# Designing a minibinder for a GRF-type domain-containing protein

The target, a GRF-type domain-containing protein from Camelineae: MPISYTQSSESEPSEDMSWARADGNWGIPRYCFCGTYVKLVVCTTGNNQGRKEYKCPNYEDGGEHLQKWWDDAVNEEFSVVRNKFETQKESIHHAYQNPMLESLRESVRIMRAQLDDLEKRLEEKETQISKLRDLLAKW

The starting binder, which is the first reference: DSSHRRKLRRFLWDLLAYLRRQGVEVEGFPDFPDRAVLEFEGRVVELTILDDSTMRVRVDGREVVFELPPDVSKEEFARKVLEAYRLAAQ

Backbone model:
Amino acid sequence: MPISYTQSSESEPSEDMSWARADGNWGIPRYCFCGTYVKLVVCTTGNNQGRKEYKCPNYEDGGEHLQKWWDDAVNEEFSVVRNKFETQKESIHHAYQNPMLESLRESVRIMRAQLDDLEKRLEEKETQISKLRDLLAKW
Amino acid sequence: DSSHRRKLRRFLWDLLAYLRRQGVEVEGFPDFPDRAVLEFEGRVVELTILDDSTMRVRVDGREVVFELPPDVSKEEFARKVLEAYRLAAQ
């Protein structure tokens, strides 16, 4: 069955609405709600035979225990990576427009000019030293 | 495990999933399913279920411990965690 969601285009969802729908078994699980490590096993029954799942070893004991299809879990983890990548792209874009970066470029320009001036002064002093050395050699 | 502790664990995990989708860096559960470490606002934050009704929020070296009633709602849980964070972070 295809799953499609329609999100309102006029406003961001409130944090309360997003929080209300949050599901803690999102992504690759490590623990069951009962505190036990989940295990990756292969489903042996029904229409999902052969499909991998993260499953609590105590699943059949009754109560609330975690089960998560491997493919669903992995796809959700890729969603996190994709979102982080998109966020980093936006941060890099804004950094290029950052006035602090412009200020740093100006500082580098000033430092280059100072280095050029010092280099010129050093060449002038080397010339003076060479002239004095020539004079002393005649003495 | 009590049903109240399992409820707090469920709410903690729901909160972590929510924060993770918002881009918050969340470390796994290093020692126990009732503890999480995350980075928020440039700080290291630890969230821990201490017992059936008690939680701790630690921000850097400062912590706040608080109780949650058995009938706590998901919204009240988040509000109390946020309040504890603000106190520990100031």

All structures and binding effects here come from computation rather than measurement.

## 1. R10Q/F29M

In which direction does R10Q/F29M push predicted binding?

Result: Downward, with no reliable pose. In the reference, binder Arg10 in helix 1 forms salt bridges with target Asp23 and Glu64 and rests against Phe33. The backbone of binder loop residue Phe29 hydrogen-bonds to target Arg30. Neutral glutamine cannot form salt bridges, a plausible cost, though either replacement could be responsible.

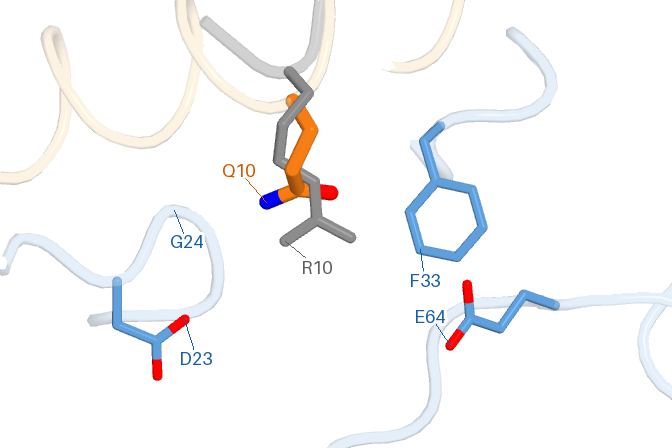
R10Q near target Asp23, Phe33 and Glu64, with the old side chain gray, the new one orange and target residues blue. In every panel, a dashed line is a polar contact in that particular model; some don't hold up in repeat predictions, and the text doesn't count them.

## 2. K7R/D14A

If the binder carried K7R/D14A, would its predicted binding get stronger?

Result: Yes, and this variant becomes the reference. Binder Asp14 in helix 1 touches target Trp19, Ala22 and Asp23 and hydrogen-bonds to the Gly24 backbone, but puts negative charge beside Asp23. Alanine keeps only the Asp23 contact. Binder Ala17 now reaches target Trp26, while binder Arg10 packs against Glu64 and loses its Asp23 salt bridge. Relief of repulsion is a likely explanation, since position 7 makes no lasting contact, but neither replacement is tested alone.

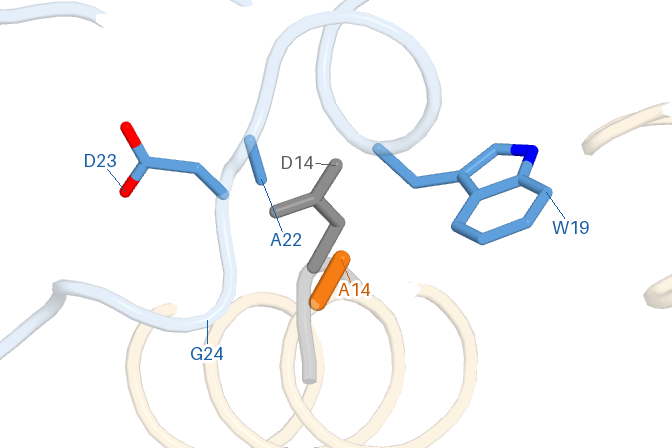
D14A beside target Trp19, Ala22, Asp23 and Gly24.

## 3. E25R/K74R

Is E25R/K74R predicted to be deleterious to binding?

Result: Yes, severely, and the pose becomes uncertain. Binder Lys74 in helix 2 hydrogen-bonds to the backbone of target Trp19, Ala20 and Ala22, an arrangement that arginine's broader tip may not fit. In a binder loop, Glu25 grazes target Lys84, which a positive arginine could repel. The two effects cannot be separated.

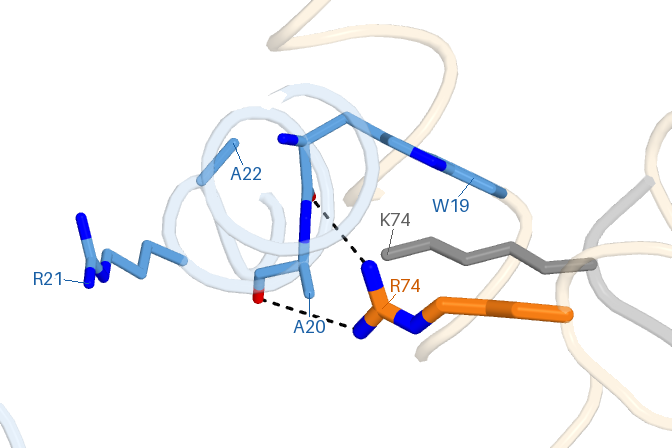
K74R beside target Trp19, Ala20 and Ala22.

## 4. D1A/A14L/K74L

Which way does D1A/A14L/K74L move predicted binding?

Result: Sharply downward, leaving no dependable pose. Leucine lacks the amino group with which binder Lys74 bonds to the target backbone. At binder position 14, leucine might also crowd target Asp23, which alanine already touches. The binder's terminal Asp1 only brushes target Cys34 and Gly35, so it seems the least likely cause.

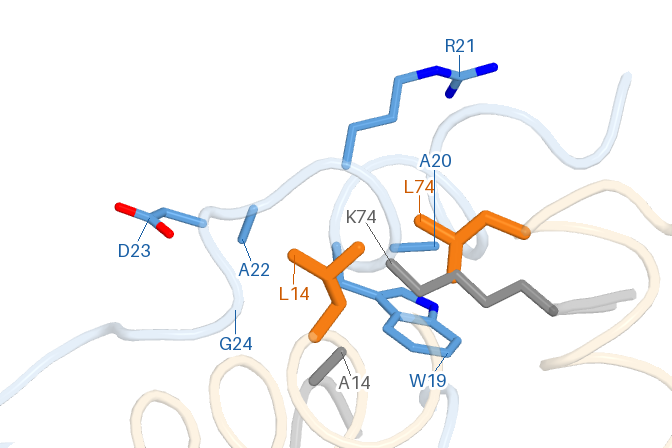
K74L and A14L near target Trp19, Ala20, Ala22 and Asp23.

## 5. R10E/Y18Q

Would a binder carrying R10E/Y18Q be expected to bind more strongly?

Result: No, it would weaken greatly, and its placement is unresolved. Binder Arg10 pairs with target Glu64, so glutamate could turn attraction into repulsion. Further along helix 1, Tyr18 lies against target Ser18 and Trp19, and glutamine offers no ring for that packing. Either change could contribute.

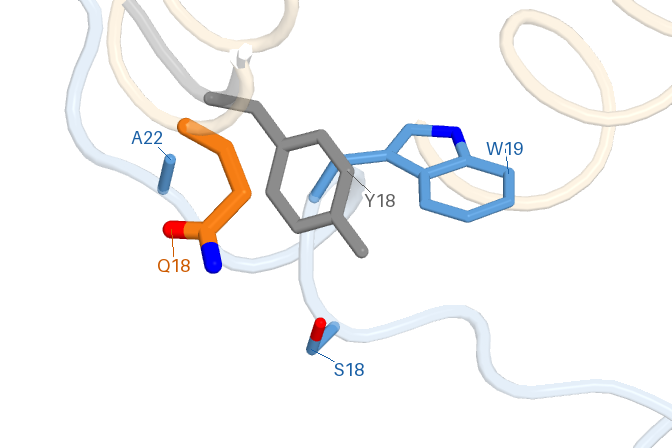
Y18Q beside target Ser18 and Trp19.

## 6. K74F

Is K74F deleterious to modelled binding?

Result: Yes, strongly, with no trustworthy pose. This variant isolates binder Lys74. Phenylalanine offers a surface for packing against target Trp19 and Ala20, but its side chain cannot donate hydrogen bonds to backbone carbonyls. Together with the arginine and leucine variants, this suggests the site needs a slender, positively charged donor.

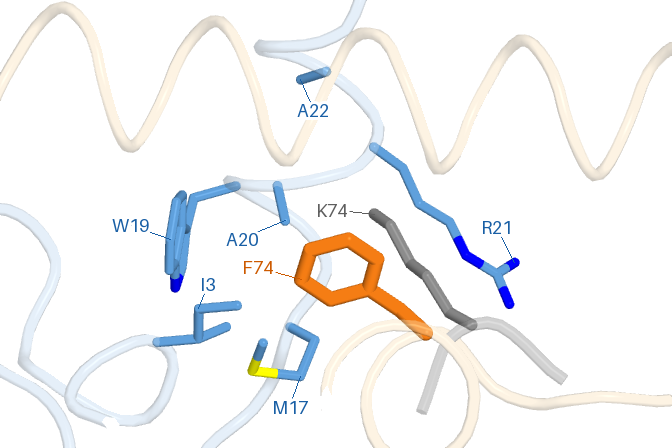
K74F beside target Trp19, Ala20 and Ala22.

## 7. R9K

In which direction does R9K push computed binding?

Result: Far downward, and the pose is in doubt. Binder Arg9 in helix 1 lies against target Phe33 and hydrogen-bonds to its backbone. Lysine preserves the charge, so arginine's reach and flat guanidinium group probably matter more than charge alone.

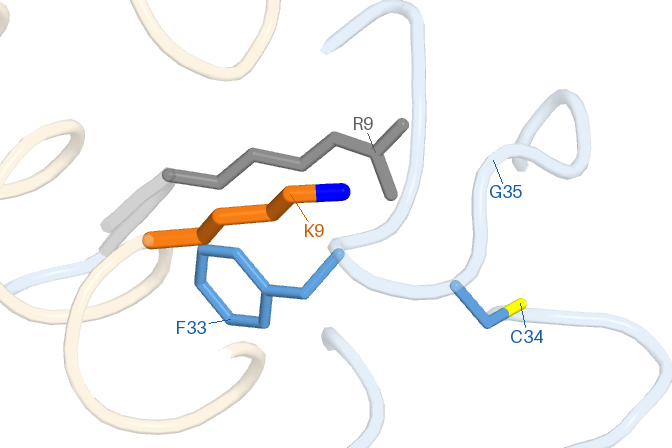
R9K beside target Phe33 and Cys34.

## 8. R20E/F29Y/P30V

If the binder carried R20E/F29Y/P30V, would its predicted binding strengthen?

Result: No, it would be much weaker, with no clear pose. Binder Arg20 in helix 1 forms a salt bridge with target Glu77, which glutamate would tend to repel. In the following binder loop, Pro30 rests against target Arg30, and Phe29 no longer has a consistent contact. Charge reversal is a reasonable suspect, but losing the rigid proline may matter too.

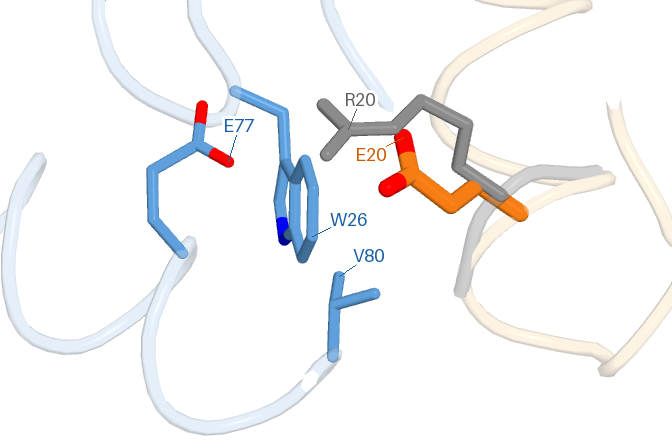
R20E near target Trp26 and Glu77, with the variant laid onto the reference pose.

## 9. E25K

Is E25K expected to be deleterious to binding?

Result: Yes, markedly, and the binder has no reliable placement. Binder Glu25 makes only slight contact with target Lys84, but charges act over a distance. Lysine, like the earlier arginine, probably brings repulsion to a spot suited to an acid.

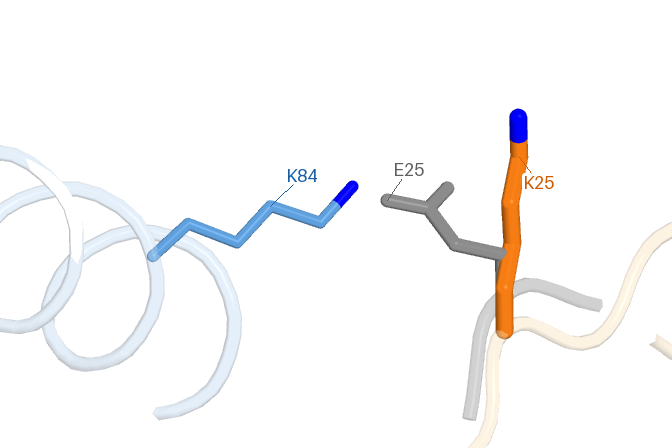
E25K near target Lys84.

## 10. R9L

Where does R9L take predicted binding?

Result: Downward. Leucine loses the hydrogen bond from binder Arg9 to the target Phe33 backbone and only skims that residue. Binder Arg6 also loses contact with target Cys34, as does binder Ala17 with Trp26. Arginine again seems the best fit, though the contacts do not explain why leucine costs less than lysine.

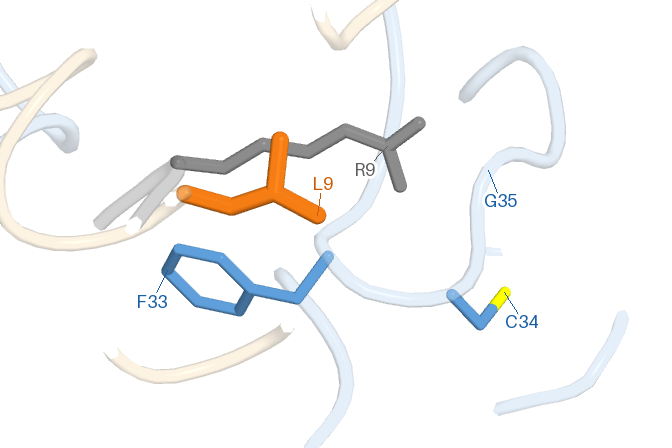
R9L beside target Phe33 and Cys34.

## 11. R6M/A17I/E75Q

With R6M/A17I/E75Q, would the binder's modelled grip get stronger?

Result: No, it would weaken sharply, and the pose is unreliable. In helix 1, binder Arg6 packs against target Phe33 and Cys34, and Ala17 against Trp26. Binder Glu75 in helix 2 just brushes target Trp19. Methionine removes a charge and branched isoleucine may crowd Trp26, but no single replacement can be blamed.

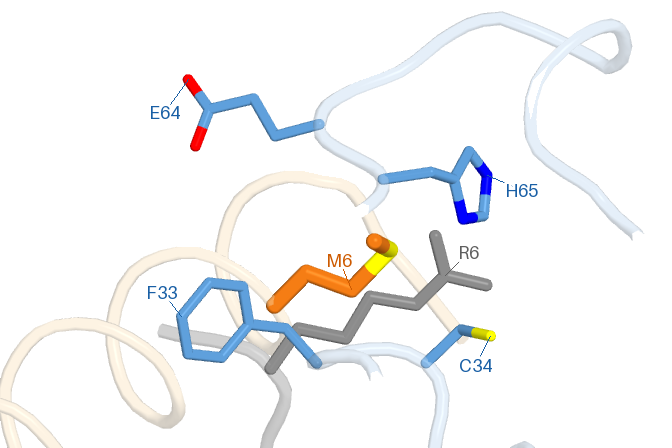
R6M near target Phe33, Cys34 and Glu64.

## 12. E25D

Is E25D deleterious to predicted binding?

Result: No, it is advantageous, and this variant becomes the reference. Where binder Glu25 grazes target Lys84, Asp25 forms a salt bridge. Binder Ala14 also gains contact with target Ala22. The shorter acid apparently holds its charge in a better position, consistent with the poor showing of positive residues here.

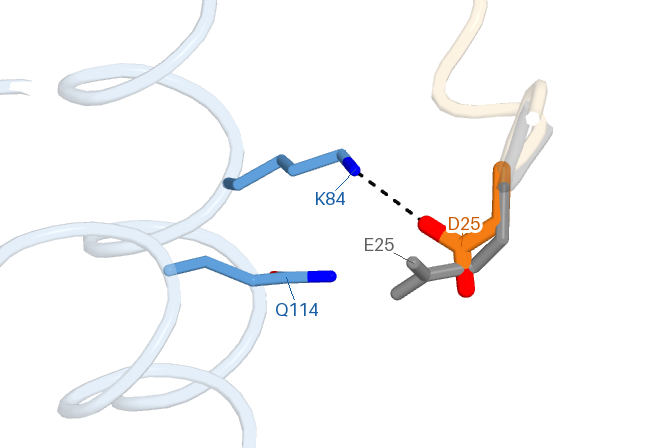
E25D near target Lys84.

## 13. A17S

In which direction does A17S push expected binding?

Result: Steeply downward. Binder Ser17 touches target Trp26 just as alanine does, but binder Ala14 loses Ala22 and Asp23, and binder Asp1 loses Cys34. New contacts from binder Glu75 to target Met17 and Ala20 do not compensate. A polar hydroxyl may suit this aromatic surface poorly, and serine also favors helices less than alanine.

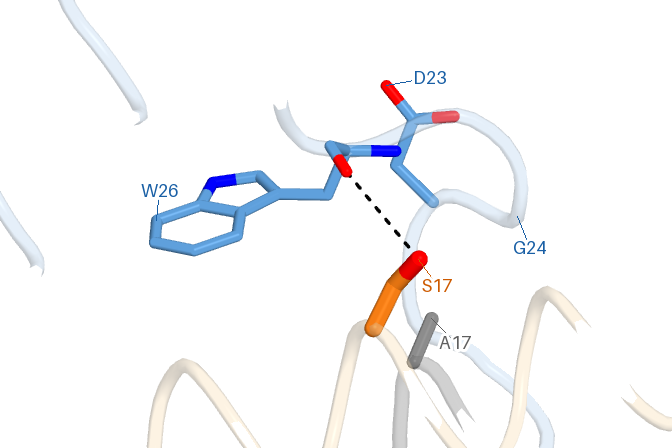
A17S beside target Asp23, Gly24 and Trp26.

## 14. P30I

If the binder carried P30I, would its computed binding get stronger?

Result: No, it would weaken instead. Binder Pro30 packs against target Arg30, whereas isoleucine only brushes Arg30 and Tyr31. The pose shifts, and binder Asp31 loses its salt bridge with target Arg30. Contacts from binder Trp13 to target Gly24 and from binder Asp1 to Cys34 also disappear. Proline probably holds the loop in a suitable shape.

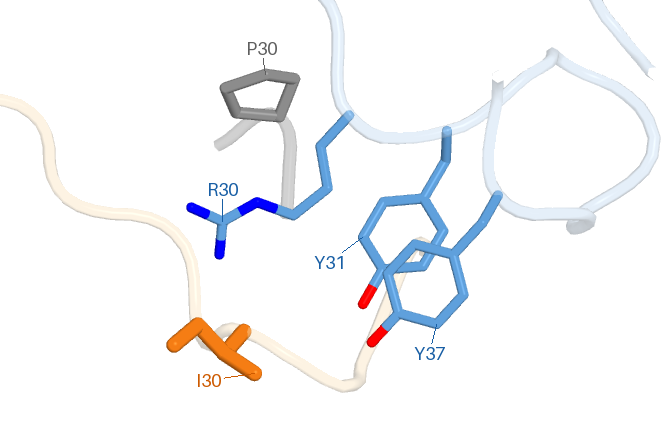
P30I near target Arg30 and Tyr31, with the old binder laid onto the new pose.

## 15. D1S/L38F/F40W

Is D1S/L38F/F40W predicted to be deleterious?

Result: No, it is advantageous, and this variant becomes the reference. Binder Asp1 touches target Cys34, while Ser1 has no persistent contact in this model. Binder positions 38 and 40, in the first strand, make no regular target contact before or after. The contacts do not explain the gain, although larger aromatic side chains might steady the binder's own fold.

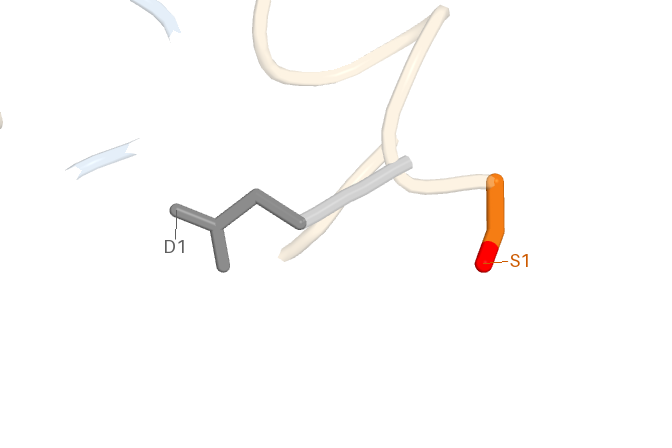
D1S, with the old binder laid onto the new pose and no target residue close enough to draw.

## 16. R10K/W13Y/R20F

Which way does R10K/W13Y/R20F push modelled binding?

Result: Far downward. Binder Trp13 in helix 1 spans target Gly24, Tyr31, Cys32 and Phe33. Tyrosine keeps only Gly24, adding a hydrogen bond to the Trp26 backbone. Binder Phe20 still touches target Trp26 but loses arginine's salt bridge with Glu77, whereas binder Lys10 retains the one with Glu64. Binder Ala14, Ala17 and Asp25 also lose their contacts with target Ala22, Trp26 and Lys84, respectively. The smaller ring at 13 and the missing charge at 20 are likely causes, though neither is isolated.

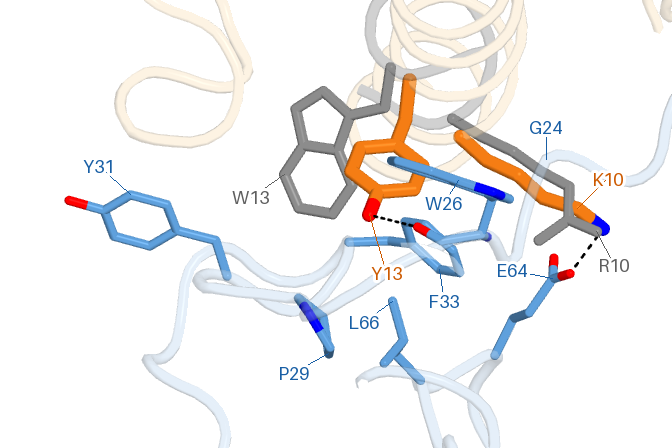
W13Y and R10K near target Gly24, Trp26, Tyr31, Phe33 and Glu64.

## 17. R21Y

Would the binder be predicted to bind more strongly with R21Y?

Result: Yes, and this variant becomes the reference. Binder Arg21 in helix 1 rests against target Trp26. Tyrosine instead hydrogen-bonds to the backbone of target Glu15 and packs against Asp16 and Met17. Binder Arg6 also gains contact with target Glu64. A ring tipped with a hydroxyl seems well suited to engaging this additional stretch of target loop.

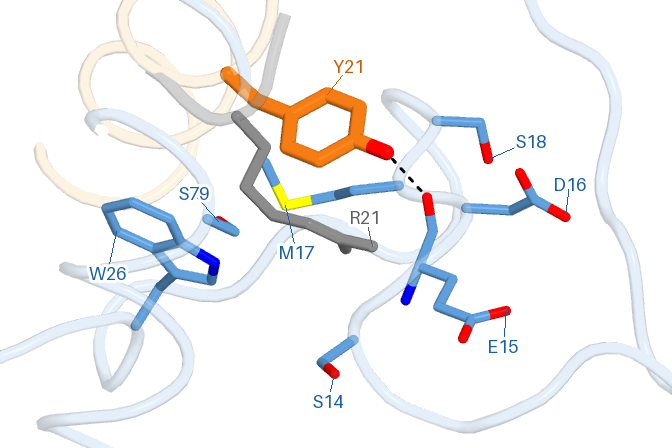
R21Y near target Glu15, Asp16, Met17 and Trp26.

## 18. R6N/L15I

Is R6N/L15I deleterious to computed binding?

Result: Yes, severely. Binder Asn6 still touches target Phe33, Cys34 and Glu64, but lacks arginine's hydrogen bond to the Glu64 backbone. Binder Ile15 in helix 1 keeps leucine's contact with target Trp19 and adds Ala20. The pose shifts, with binder Arg7 gaining a salt bridge to target Glu64 and binder Pro33 leaving Tyr31. Asparagine's short reach or isoleucine's branching could be responsible.

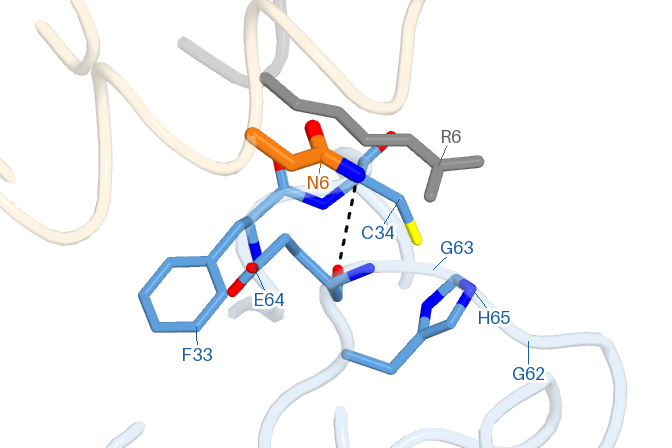
R6N near target Phe33, Cys34 and Glu64.

## What the target wants from a binder

The best design is variant 17, which carries D1S/K7R/D14A/R21Y/E25D/L38F/F40W and is predicted to bind far better than the start.

Its sequence: SSSHRRRLRRFLWALLAYLRYQGVDVEGFPDFPDRAVFEWEGRVVELTILDDSTMRVRVDGREVVFELPPDVSKEEFARKVLEAYRLAAQ

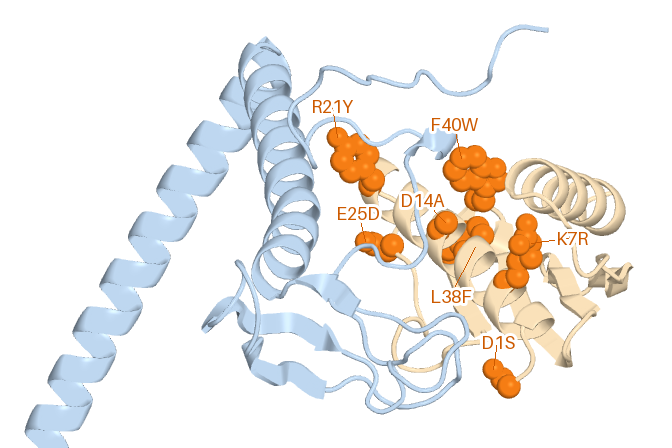
The final complex, with the target pale blue, the binder pale orange and side chains that differ from the start as orange spheres.

In this confidently modelled interface, helix 1 makes most of the contacts. Binder Trp13, Arg6, Arg9 and Arg10 gather around target Phe33, while binder Ala14, Leu15, Tyr18, Lys74 and Ala78 surround target Trp19. Binder Ser1 now hydrogen-bonds to the target Cys34 backbone.

The predictions favor binder side chains that bond to the target's loop backbone: Arg9, Tyr21 and Lys74. They also favor Ala17 against target Trp26, a short acid at 25 facing target Lys84, and Pro30 to support the pairing of binder Asp31 with target Arg30. Less certain, because the evidence comes from combined replacements, are the preferences for Arg6, broad Trp13, aromatic Tyr18, a small neutral residue at 14, and positive charges at 10 and 20 facing target Asp23, Glu64 and Glu77.

The predictions argue against placing like charges together, swapping backbone-binding side chains for hydrophobic ones, or adding a hydroxyl at binder position 17. Even a conservative replacement such as R9K can carry a large predicted cost.